The target is an OmpR/PhoB-type domain-containing protein, and the binder is a 68-residue minibinder.

Target sequence: MQRTAQVDGRQLDLTYLEFELLAHLVAHPGRVHSRDHLVSTVWGYGHVGDGRTVDVHIARLRRKLGAGHRDTIRTVRRVGYKYVPAAAH

Starting binder, the first parent sequence: GQNPEEEIEPSPEEQAEIDGAHRRFVRLYIKLKRKGKKASKKDEEEAFRALVRYLNIMLKYKRANAQQ

In silico complex, binder last:
């Protein structure tokens, strides 16, 4: 399923998994999520950790969000990812 | 100079709008996750639209402050 909307004047098209990943991050600002946790939460029960899948989806999200929101998804080296609202800093 | 150009954080009123949009998104997203398989297409669309609204409101105030 794809979601299409306007963000900062550009069209944002998210797949279901892209939406779920972004929504989970945004719903827990400042919280560091391991790759394994994101796999379990977003890809669901029965998936064992495949950090490459998470990394690929994060890269897609950063590209689709554009410059205005790309920096809000932060890499925490050797751990995973977190969301930091742009207005916070 | 009558037009100071400074980086200004969102006002309390602007921050409240950002926080309210975020709270609405979180409420709808939690409802969606709680429903699981029972969630309708409408539930999914509401959560998605609330997320988009939050993102646009946040950028509105960031860009307005940066371009003054």
């Amino acid at each position: 399923m794809q979601r299409t909307a306007q963000v900062d004047g550009r069209q944002l098209d998210l797949t279901y998994l892209e939406f779920e990943l972004l929504a989970h991050l945004v719903a827990h600002p400042g919280r560091v999520h391991s790759r394994d946790h994101l796999v379990s939460t977003v890809w669901g029960y029965g998936h064992v950790g495949d950090g490459r899948t998470v990394d690929v989806h994060i890269a897609r999200l950063r590209r689709k969000l554009g410059a205005g929101h790309r920096d809000t998804i932060r890499t925490v080296r050797r751990v995973g990812y977190k969301y930091v609202p742009a207005a916070a800093h | 100079g009558q037009n100071p150009e400074e980086e200004i954080e969102p006002s309390p009123e602007e921050q409240a709008e950002i926080d309210g949009a975020h709270r609405r998104f979180v409420r709808l997203y939690i409802k969606l996750k709680r429903k699981g398989k029972k969630a309708s297409k409408k539930d999914e669309e509401e959560a998605f639209r609330a997320l988009v609204r939050y993102l646009n409101i946040m950028l509105k105030y960031k860009r307005a402050n940066a371009q003054q």

Every structure and binding effect described here was computed by a model, and none of it should be taken as an experimental result.

### Trial 1: p.Leu51Trp, p.Leu55Gln, p.Leu59Lys

Introduced into the parent sequence, p.Leu51Trp, p.Leu55Gln and p.Leu59Lys together were predicted to produce a large loss in binding to the target. All three positions are on the binder's helix 2. Leu51 had sat among the target's Phe19, Leu22, Ala23 and Val26; Leu55 had touched the target's His69 and hydrogen-bonded to it through its own backbone; Leu59 had lain against Asp8, Gly68 and His69. The model could not place the variant reliably, so there were no new contacts to compare. Bulk, polarity and charge were all added to a greasy strip, which may be why, but the trial can't say which substitution did the harm. The parent sequence stayed as it was.

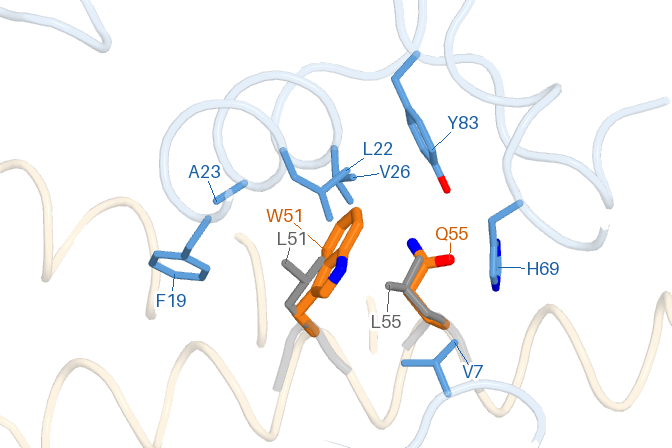
p.Leu51Trp and p.Leu55Gln laid onto the earlier design's pose, with the old side chains gray, the new ones orange and target residues including Phe19, Ala23, Val26 and His69 blue. In every panel, a dashed line is a polar contact in that particular model; a bond that most other predictions lack is treated as absent in the text.

### Trial 2: p.Tyr29Phe

The predicted grip of the p.Tyr29Phe variant on the target neither tightened nor loosened appreciably. Tyr29, on the binder's helix 1, had hydrogen-bonded to the target's Glu20 and rested on Ala23, His24 and Ala27. Phe29 has no hydroxyl, so the hydrogen bond went; it kept Ala23 and His24 but lost Ala27. Elsewhere, the binder's Leu32 picked up Phe19 and its Glu44 settled against Arg3. The aromatic ring probably mattered more here than the hydroxyl. Tyr29 was retained.

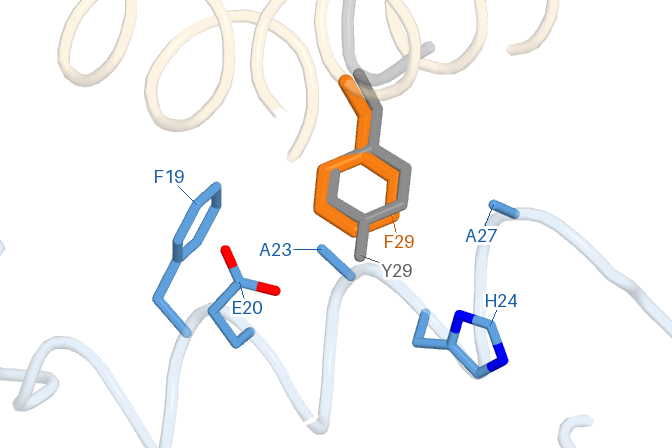
Close-up of p.Tyr29Phe near the target's Phe19, Glu20, Ala23, His24 and Ala27.

### Trial 3: p.Leu59Ile

When p.Leu59Ile was introduced, the modelled complex with the target was about the same. This position is near the end of the binder's helix 2. Leucine and isoleucine both lay against the target's Asp8, Gly68 and His69. The two side chains are equally nonpolar and the same size, which fits the small effect. The parent sequence kept Leu59.

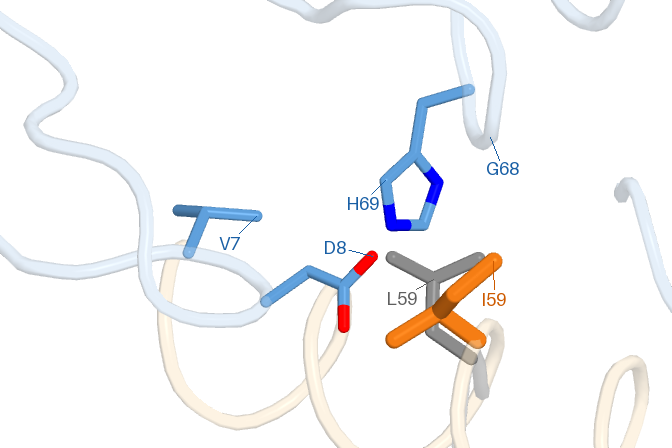
Close-up of p.Leu59Ile beside the target's Val7, Asp8, Gly68 and His69.

### Trial 4: p.Lys33Asn, p.Phe48Gly, p.Arg49Val

The effect of p.Lys33Asn, p.Phe48Gly and p.Arg49Val on predicted binding was detrimental. Lys33, on the binder's helix 1, had formed a salt bridge with the target's Glu20; Asn33 held nothing steadily. On helix 2, Phe48 had covered the target's Arg3, Thr4, Ala5, Leu14 and Phe19, while Gly48 kept only a faint touch on Phe19. Position 49 had no steady contact before or after. The salt bridge from the binder's Glu44 to Arg3 was lost too. Losing both a charge and an aromatic side chain probably hurt, though their shares can't be separated. None of the three was kept.

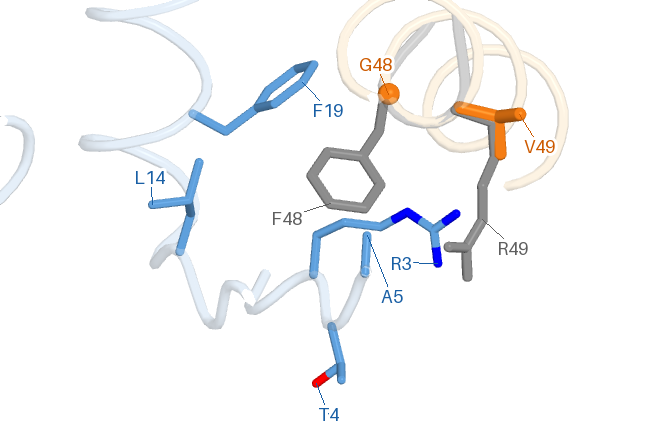
Close-up of p.Phe48Gly and p.Arg49Val near the target's Arg3, Thr4, Ala5, Leu14 and Phe19.

### Trial 5: p.Arg63Gln

The p.Arg63Gln variant was scored against the parent sequence, and its predicted binding was judged roughly equivalent. Arg63, late in the binder's helix 2, had made a salt bridge with the target's Asp8. Gln63 has no charge but still reached Asp8 with a hydrogen bond. That polar replacement may have been enough at this spot. Arg63 stayed in the parent sequence.

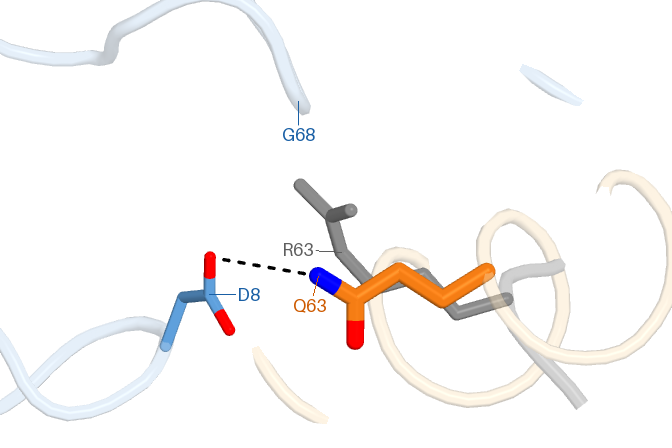
Close-up of p.Arg63Gln beside the target's Asp8 and Gly68.

### Trial 6: p.Phe48Tyr

Note on p.Phe48Tyr: predicted binding stayed about where it was. On the binder's helix 2, Phe48 had touched the target's Arg3, Thr4, Ala5, Leu14 and Phe19. Tyr48 kept Ala5, Leu14 and Phe19, gave up Arg3 and Thr4, and hydrogen-bonded to the backbone of the target's Leu12. The binder's Leu32 also gained Phe19. Keeping an aromatic ring probably preserved most of what this position offered. Phe48 remained.

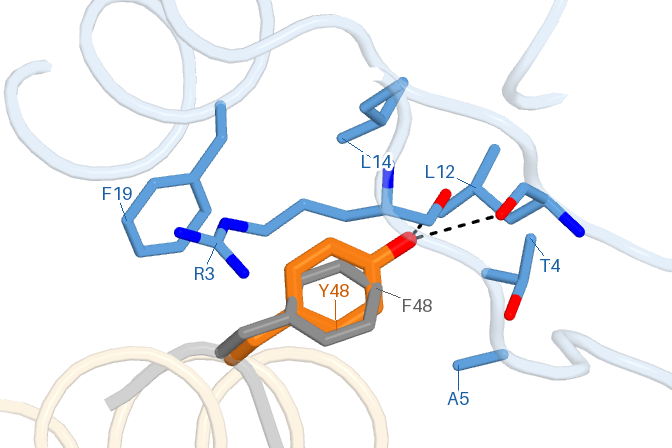
Close-up of p.Phe48Tyr among target residues including Ala5, Leu12, Leu14 and Phe19.

### Trial 7: p.Tyr29His, p.Lys33Arg, p.Arg49Lys

Introduced into the parent sequence, p.Tyr29His, p.Lys33Arg and p.Arg49Lys were predicted to produce little or no net change in binding. On helix 1, His29 kept the hydrogen bond to the target's Glu20 and the contact with Ala23, but lost His24 and Ala27. Arg33 kept the salt bridge with Glu20 and added a hydrogen bond to the backbone of the target's Thr41. Position 49, on helix 2, had no steady contact either way, and the binder's Leu32 gained Phe19. Arginine carries the same positive charge as lysine, which probably helped to hold Glu20. The parent sequence was unchanged.

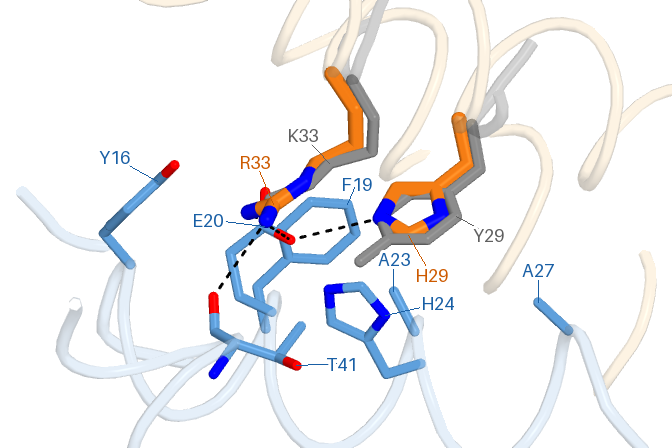
Close-up of p.Tyr29His and p.Lys33Arg near target residues including Glu20, Ala23, His24 and Thr41.

### Trial 8: p.Arg49Met, p.Leu59Ile, p.Arg63Met

The predicted grip of the variant with p.Arg49Met, p.Leu59Ile and p.Arg63Met neither tightened nor loosened to any clear degree. All three positions are on the binder's helix 2. Met63 lost the salt bridge with the target's Asp8 and found no steady contact in its place. Ile59 again covered Asp8, Gly68 and His69, and position 49 stayed free of the target. The salt bridge from Arg63 was probably worth little overall, although a small cost could have been masked by the other two substitutions. None was adopted.

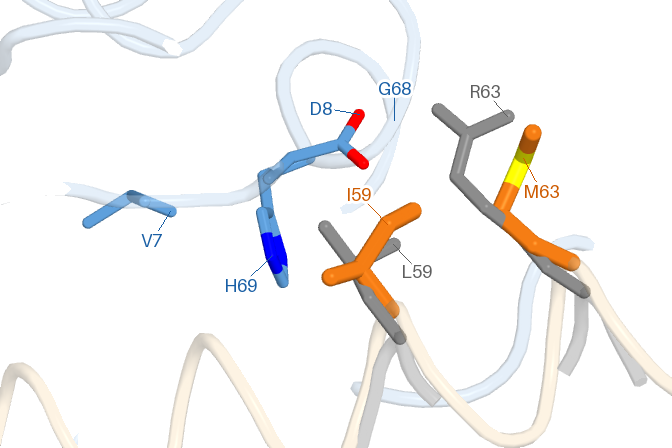
Close-up of p.Leu59Ile and p.Arg63Met near the target's Val7, Asp8, Gly68 and His69.

### Trial 9: p.Glu5Tyr, p.Met58Tyr, p.Leu59Ile

When p.Glu5Tyr, p.Met58Tyr and p.Leu59Ile were introduced, the modelled complex with the target was tighter. On helix 2, Met58 had touched only the target's Pro85; Tyr58 reached His69, Thr72 and Pro85. Ile59 kept the contacts of Leu59, and position 5, in the binder's N-terminal loop, had no steady contact before or after. The binder's Leu55 also gained Val7. The larger aromatic side chain at 58 is a plausible source of the gain, but it was not tested alone. All three substitutions were carried forward into the parent sequence.

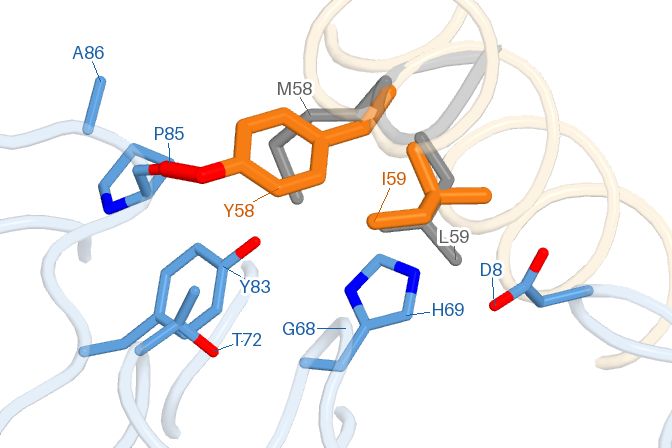
Close-up of p.Met58Tyr and p.Leu59Ile near target residues including Asp8, His69, Thr72 and Pro85.

### Trial 10: p.Gln2Pro, p.Leu32Phe

The effect of p.Gln2Pro and p.Leu32Phe on predicted binding was favorable. Position 2, in the N-terminal loop, had no steady target contact with either residue. On helix 1, Leu32 had only grazed the target's Phe19 and Glu20; Phe32 grazed those two and Tyr16. The binder's Glu44 gained Tyr16, while its Leu55 lost Val7. These modest shifts don't fully explain the gain, and the two substitutions weren't separated. Both were carried forward.

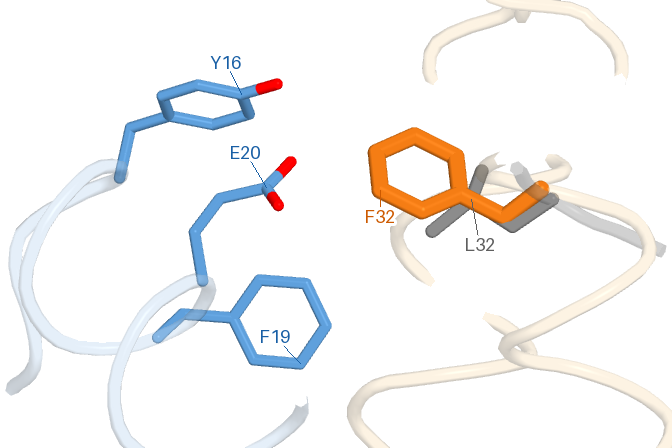
Close-up of p.Leu32Phe near the target's Tyr16, Phe19 and Glu20.

### Trial 11: p.Tyr54Lys

The p.Tyr54Lys variant was scored against the parent sequence, and its predicted binding was judged worse. Tyr54, on the binder's helix 2, had rested on the target's Val26 and Tyr83 and hydrogen-bonded to Tyr83. Lys54 kept only Val26. Elsewhere, the binder's His22 lost its hydrogen bond to the backbone of Val26, and its Tyr29 lost contact with His24. Lysine has no aromatic ring to set against Tyr83, which probably contributed. Tyr54 was kept.

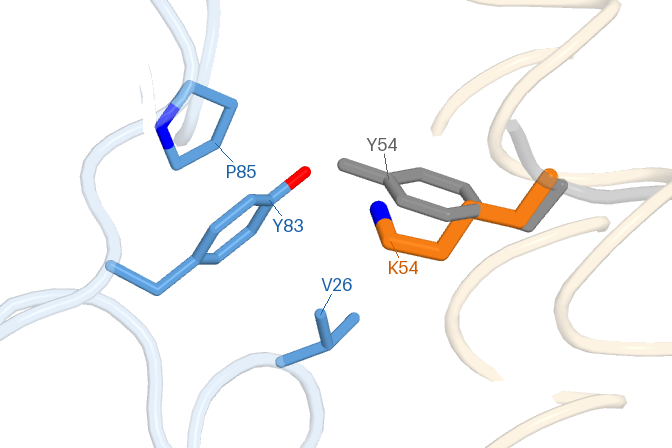
Close-up of p.Tyr54Lys near the target's Val26, Tyr83 and Pro85.

### Trial 12: p.Val26Ser, p.Leu51Tyr

Note on p.Val26Ser and p.Leu51Tyr: predicted binding went down, and by a large margin. Val26, on the binder's helix 1, had touched the target's Ala27. Leu51, on helix 2, had been surrounded by the target's Phe19, Leu22, Ala23 and Val26. No trustworthy placement came back for the variant, so its contacts can't be read. Both substitutions added polarity to nonpolar surroundings, a likely problem, but the pair doesn't show which one counted more. Neither was kept.

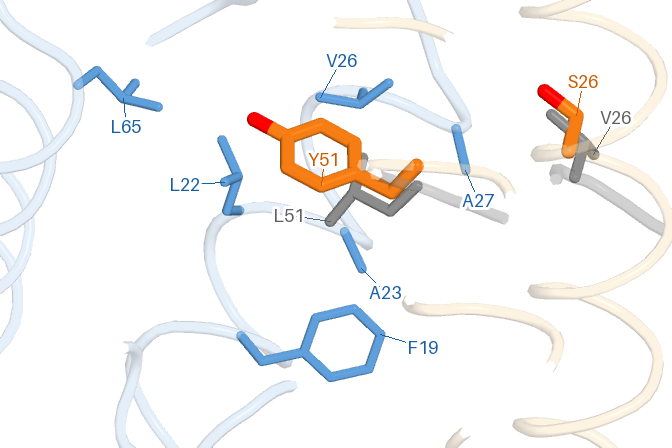
Close-up of p.Val26Ser and p.Leu51Tyr near target residues including Phe19, Leu22, Ala23, Val26 and Ala27.

### Trial 13: p.Asn3Ser

Introduced into the parent sequence, p.Asn3Ser was predicted to produce no clear net change in binding. Position 3 is in the binder's N-terminal loop, and neither Asn3 nor Ser3 held a steady contact with the target. Swapping one small polar residue for another away from the interface would be expected to matter little. Asn3 stayed.

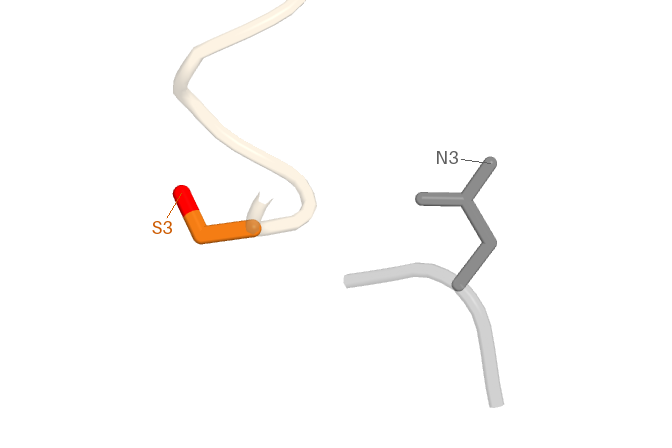
Close-up of p.Asn3Ser, with the old binder laid onto the new pose and no target residue close enough to be drawn.

### Trial 14: p.Lys33Tyr, p.Lys62Leu

The predicted grip of the variant with p.Lys33Tyr and p.Lys62Leu loosened. Lys33, on the binder's helix 1, had both touched the target's Glu20 and formed a salt bridge with it; Tyr33 turned up against Thr41 instead. On helix 2, Lys62 had brushed Ala86, and Leu62 brushed Gly68 and Ala86. The binder's Phe32 gained Phe19, which did not make up the difference. Losing the positive charge opposite Glu20 is the likelier cause, though the two substitutions came together. Both lysines were kept.

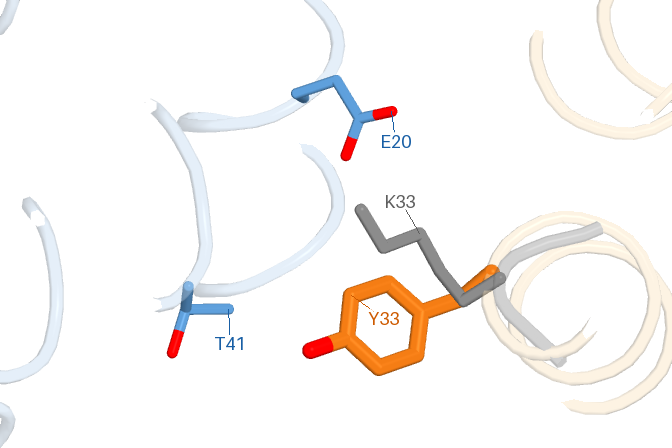
Close-up of p.Lys33Tyr near the target's Glu20 and Thr41.

### Trial 15: p.Leu51Lys

When p.Leu51Lys was introduced, the modelled complex with the target was far weaker. Leu51 had filled the space on helix 2 facing the target's Phe19, Leu22, Ala23 and Val26. With Lys51 the model gave no dependable placement, so no new contacts can be described. A charged side chain is poorly suited to such nonpolar neighbors, and here the substitution stood alone, so the predicted loss belongs to it. Leu51 remained.

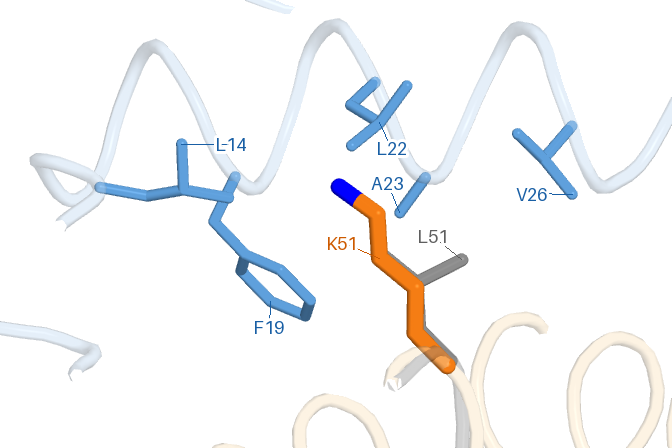
p.Leu51Lys laid onto the earlier design's pose, near the target's Leu14, Phe19, Leu22, Ala23 and Val26.

### Trial 16: p.Ala47Arg, p.Phe48Ile

The effect of p.Ala47Arg and p.Phe48Ile on predicted binding was detrimental. Both positions are on the binder's helix 2. Ala47 had grazed the target's Phe19, while Arg47 formed a salt bridge with Glu20. Phe48 had covered Arg3, Thr4, Ala5 and Phe19; Ile48 kept only Arg3 and Phe19. The binder's Lys33 lost its salt bridge with Glu20, Tyr29 traded its hydrogen bond to Glu20 for one to His24 and also touched His28, Glu44 lost Tyr16, and Leu55 gained Val7. The new arginine may simply have displaced existing partners of Glu20, but the smaller residue at 48 could also have contributed. Neither was adopted.

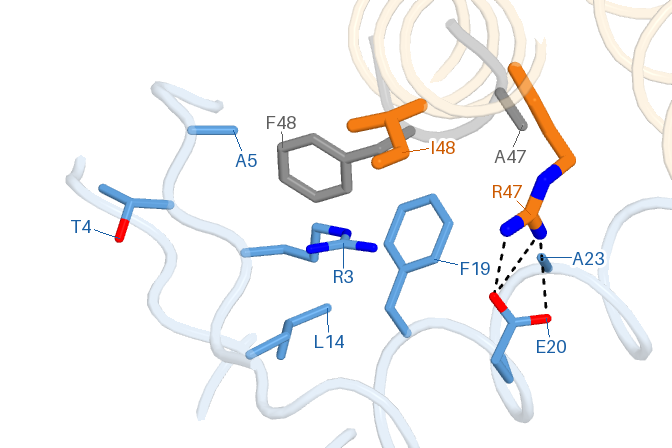
Close-up of p.Ala47Arg and p.Phe48Ile near target residues including Arg3, Ala5, Phe19 and Glu20.

### Trial 17: p.Tyr54Val, p.Leu55Tyr

The variant with p.Tyr54Val and p.Leu55Tyr was scored against the parent sequence, and its predicted binding was judged worse. On helix 2, Val54 only skimmed the target's Val26 and Tyr83 and lost the hydrogen bond to Tyr83. Tyr55 touched Leu22, Val26, Leu65, His69 and Thr72 and hydrogen-bonded to Thr72, but the backbone hydrogen bond from position 55 to His69 was gone. The binder's Val26 lost Ala27, and its Tyr58 lost Thr72 and a hydrogen bond to the backbone of Ala86. Tyr55's added contacts evidently didn't offset the losses; which substitution was to blame is unresolved. The parent sequence kept Tyr54 and Leu55.

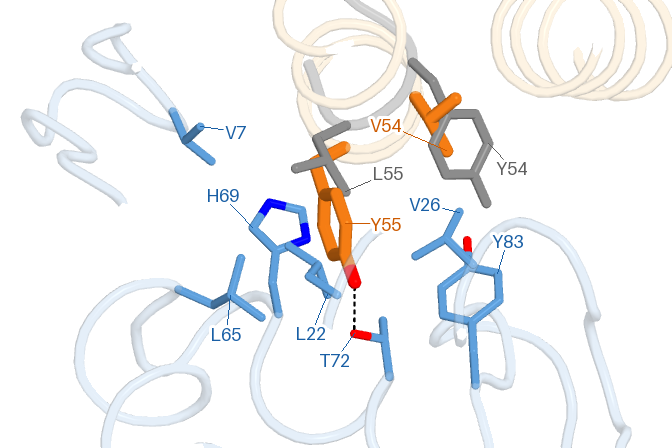
Close-up of p.Tyr54Val and p.Leu55Tyr near target residues including Val26, Leu65, His69, Thr72 and Tyr83.

### Trial 18: p.Pro10Phe

Note on p.Pro10Phe: predicted binding went up. Pro10, in the loop ahead of the binder's helix 1, had no steady contact with the target. Phe10 rested on the target's Ala86, and the binder's Val52 gained Val7. A large nonpolar side chain meeting an alanine probably added useful contact at the edge of the interface. The substitution was made alone, and it was carried forward.

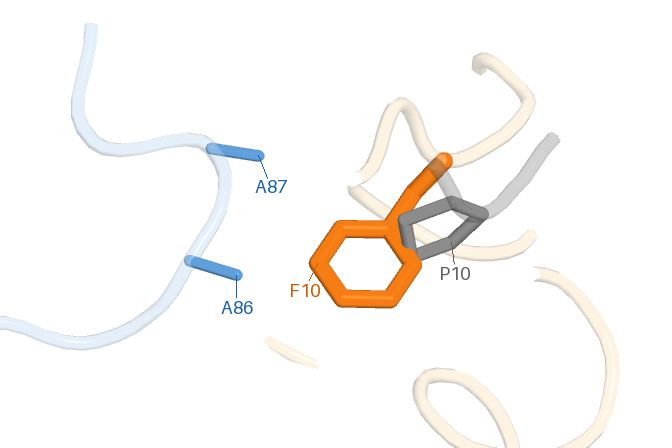
Close-up of p.Pro10Phe near the target's Ala86 and Ala87.

### Trial 19: p.Tyr29Phe

Introduced into the parent sequence, p.Tyr29Phe was predicted to produce little or no net change in binding, as it had in the earlier background. Tyr29, on helix 1, had touched the target's Phe19, Ala23, His24 and Ala27 and hydrogen-bonded to Glu20. Phe29 kept Ala23, His24 and Ala27 but lost Phe19 and the hydrogen bond. The hydroxyl again seemed to add little overall. Tyr29 was kept.

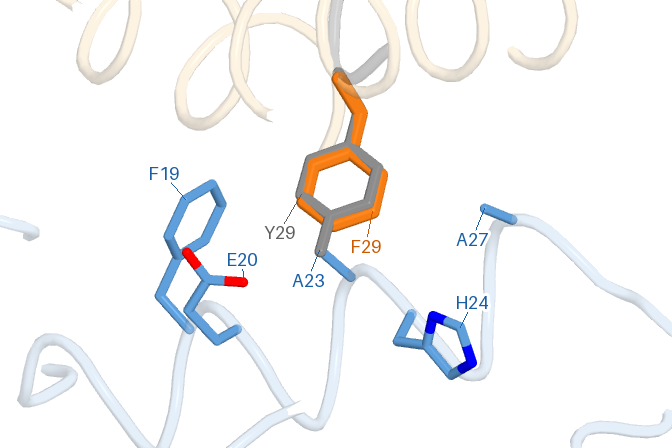
Close-up of p.Tyr29Phe near the target's Phe19, Glu20, Ala23, His24 and Ala27.

### The overall best

The best design was the parent sequence as it stood after p.Pro10Phe. It carried p.Gln2Pro, p.Glu5Tyr, p.Pro10Phe, p.Leu32Phe, p.Met58Tyr and p.Leu59Ile, and was predicted to bind far better than the starting binder.

Final binder: GPNPYEEIEFSPEEQAEIDGAHRRFVRLYIKFKRKGKKASKKDEEEAFRALVRYLNIYIKYKRANAQQ

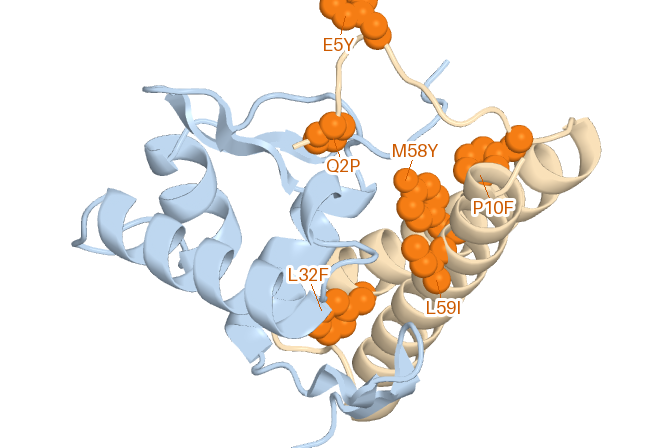
The whole final complex, with the target pale blue, the binder pale orange and the side chains that differ from the start shown as orange spheres.

### What this target wants from a binder

The predictions favor a nonpolar core on the binder's helix 2, facing the target's Phe19, Leu22, Ala23 and Val26. Leu51 is the clearest case: lysine alone was predicted to be very damaging, and the variants carrying tryptophan or tyrosine there also did very badly, though in company. Keep leucine, and avoid charge or extra bulk.

Position 54 favors tyrosine, which meets the target's Tyr83; lysine alone was predicted to weaken binding, and valine did poorly alongside another change. Position 48 appears to want an aromatic residue, since tyrosine matched phenylalanine, while glycine and isoleucine appeared only in weaker combinations. Position 29 accepts phenylalanine as well as tyrosine. At 59, leucine and isoleucine look interchangeable.

Charge seems to help at position 33, opposite the target's Glu20. Arginine was tolerated there, while asparagine and tyrosine appeared in losing combinations, so a basic residue is the safer choice, though never proven alone. By contrast, the salt bridge from Arg63 to Asp8 looks dispensable.

At the edges, phenylalanine at position 10 was predicted to help by itself, reaching the target's Ala86. Tyrosine at 58 and phenylalanine at 32 are promising, but each arrived with other substitutions. More contacts are not a goal in themselves: Arg47 and Tyr55 both gained partners in variants that were predicted to bind less well.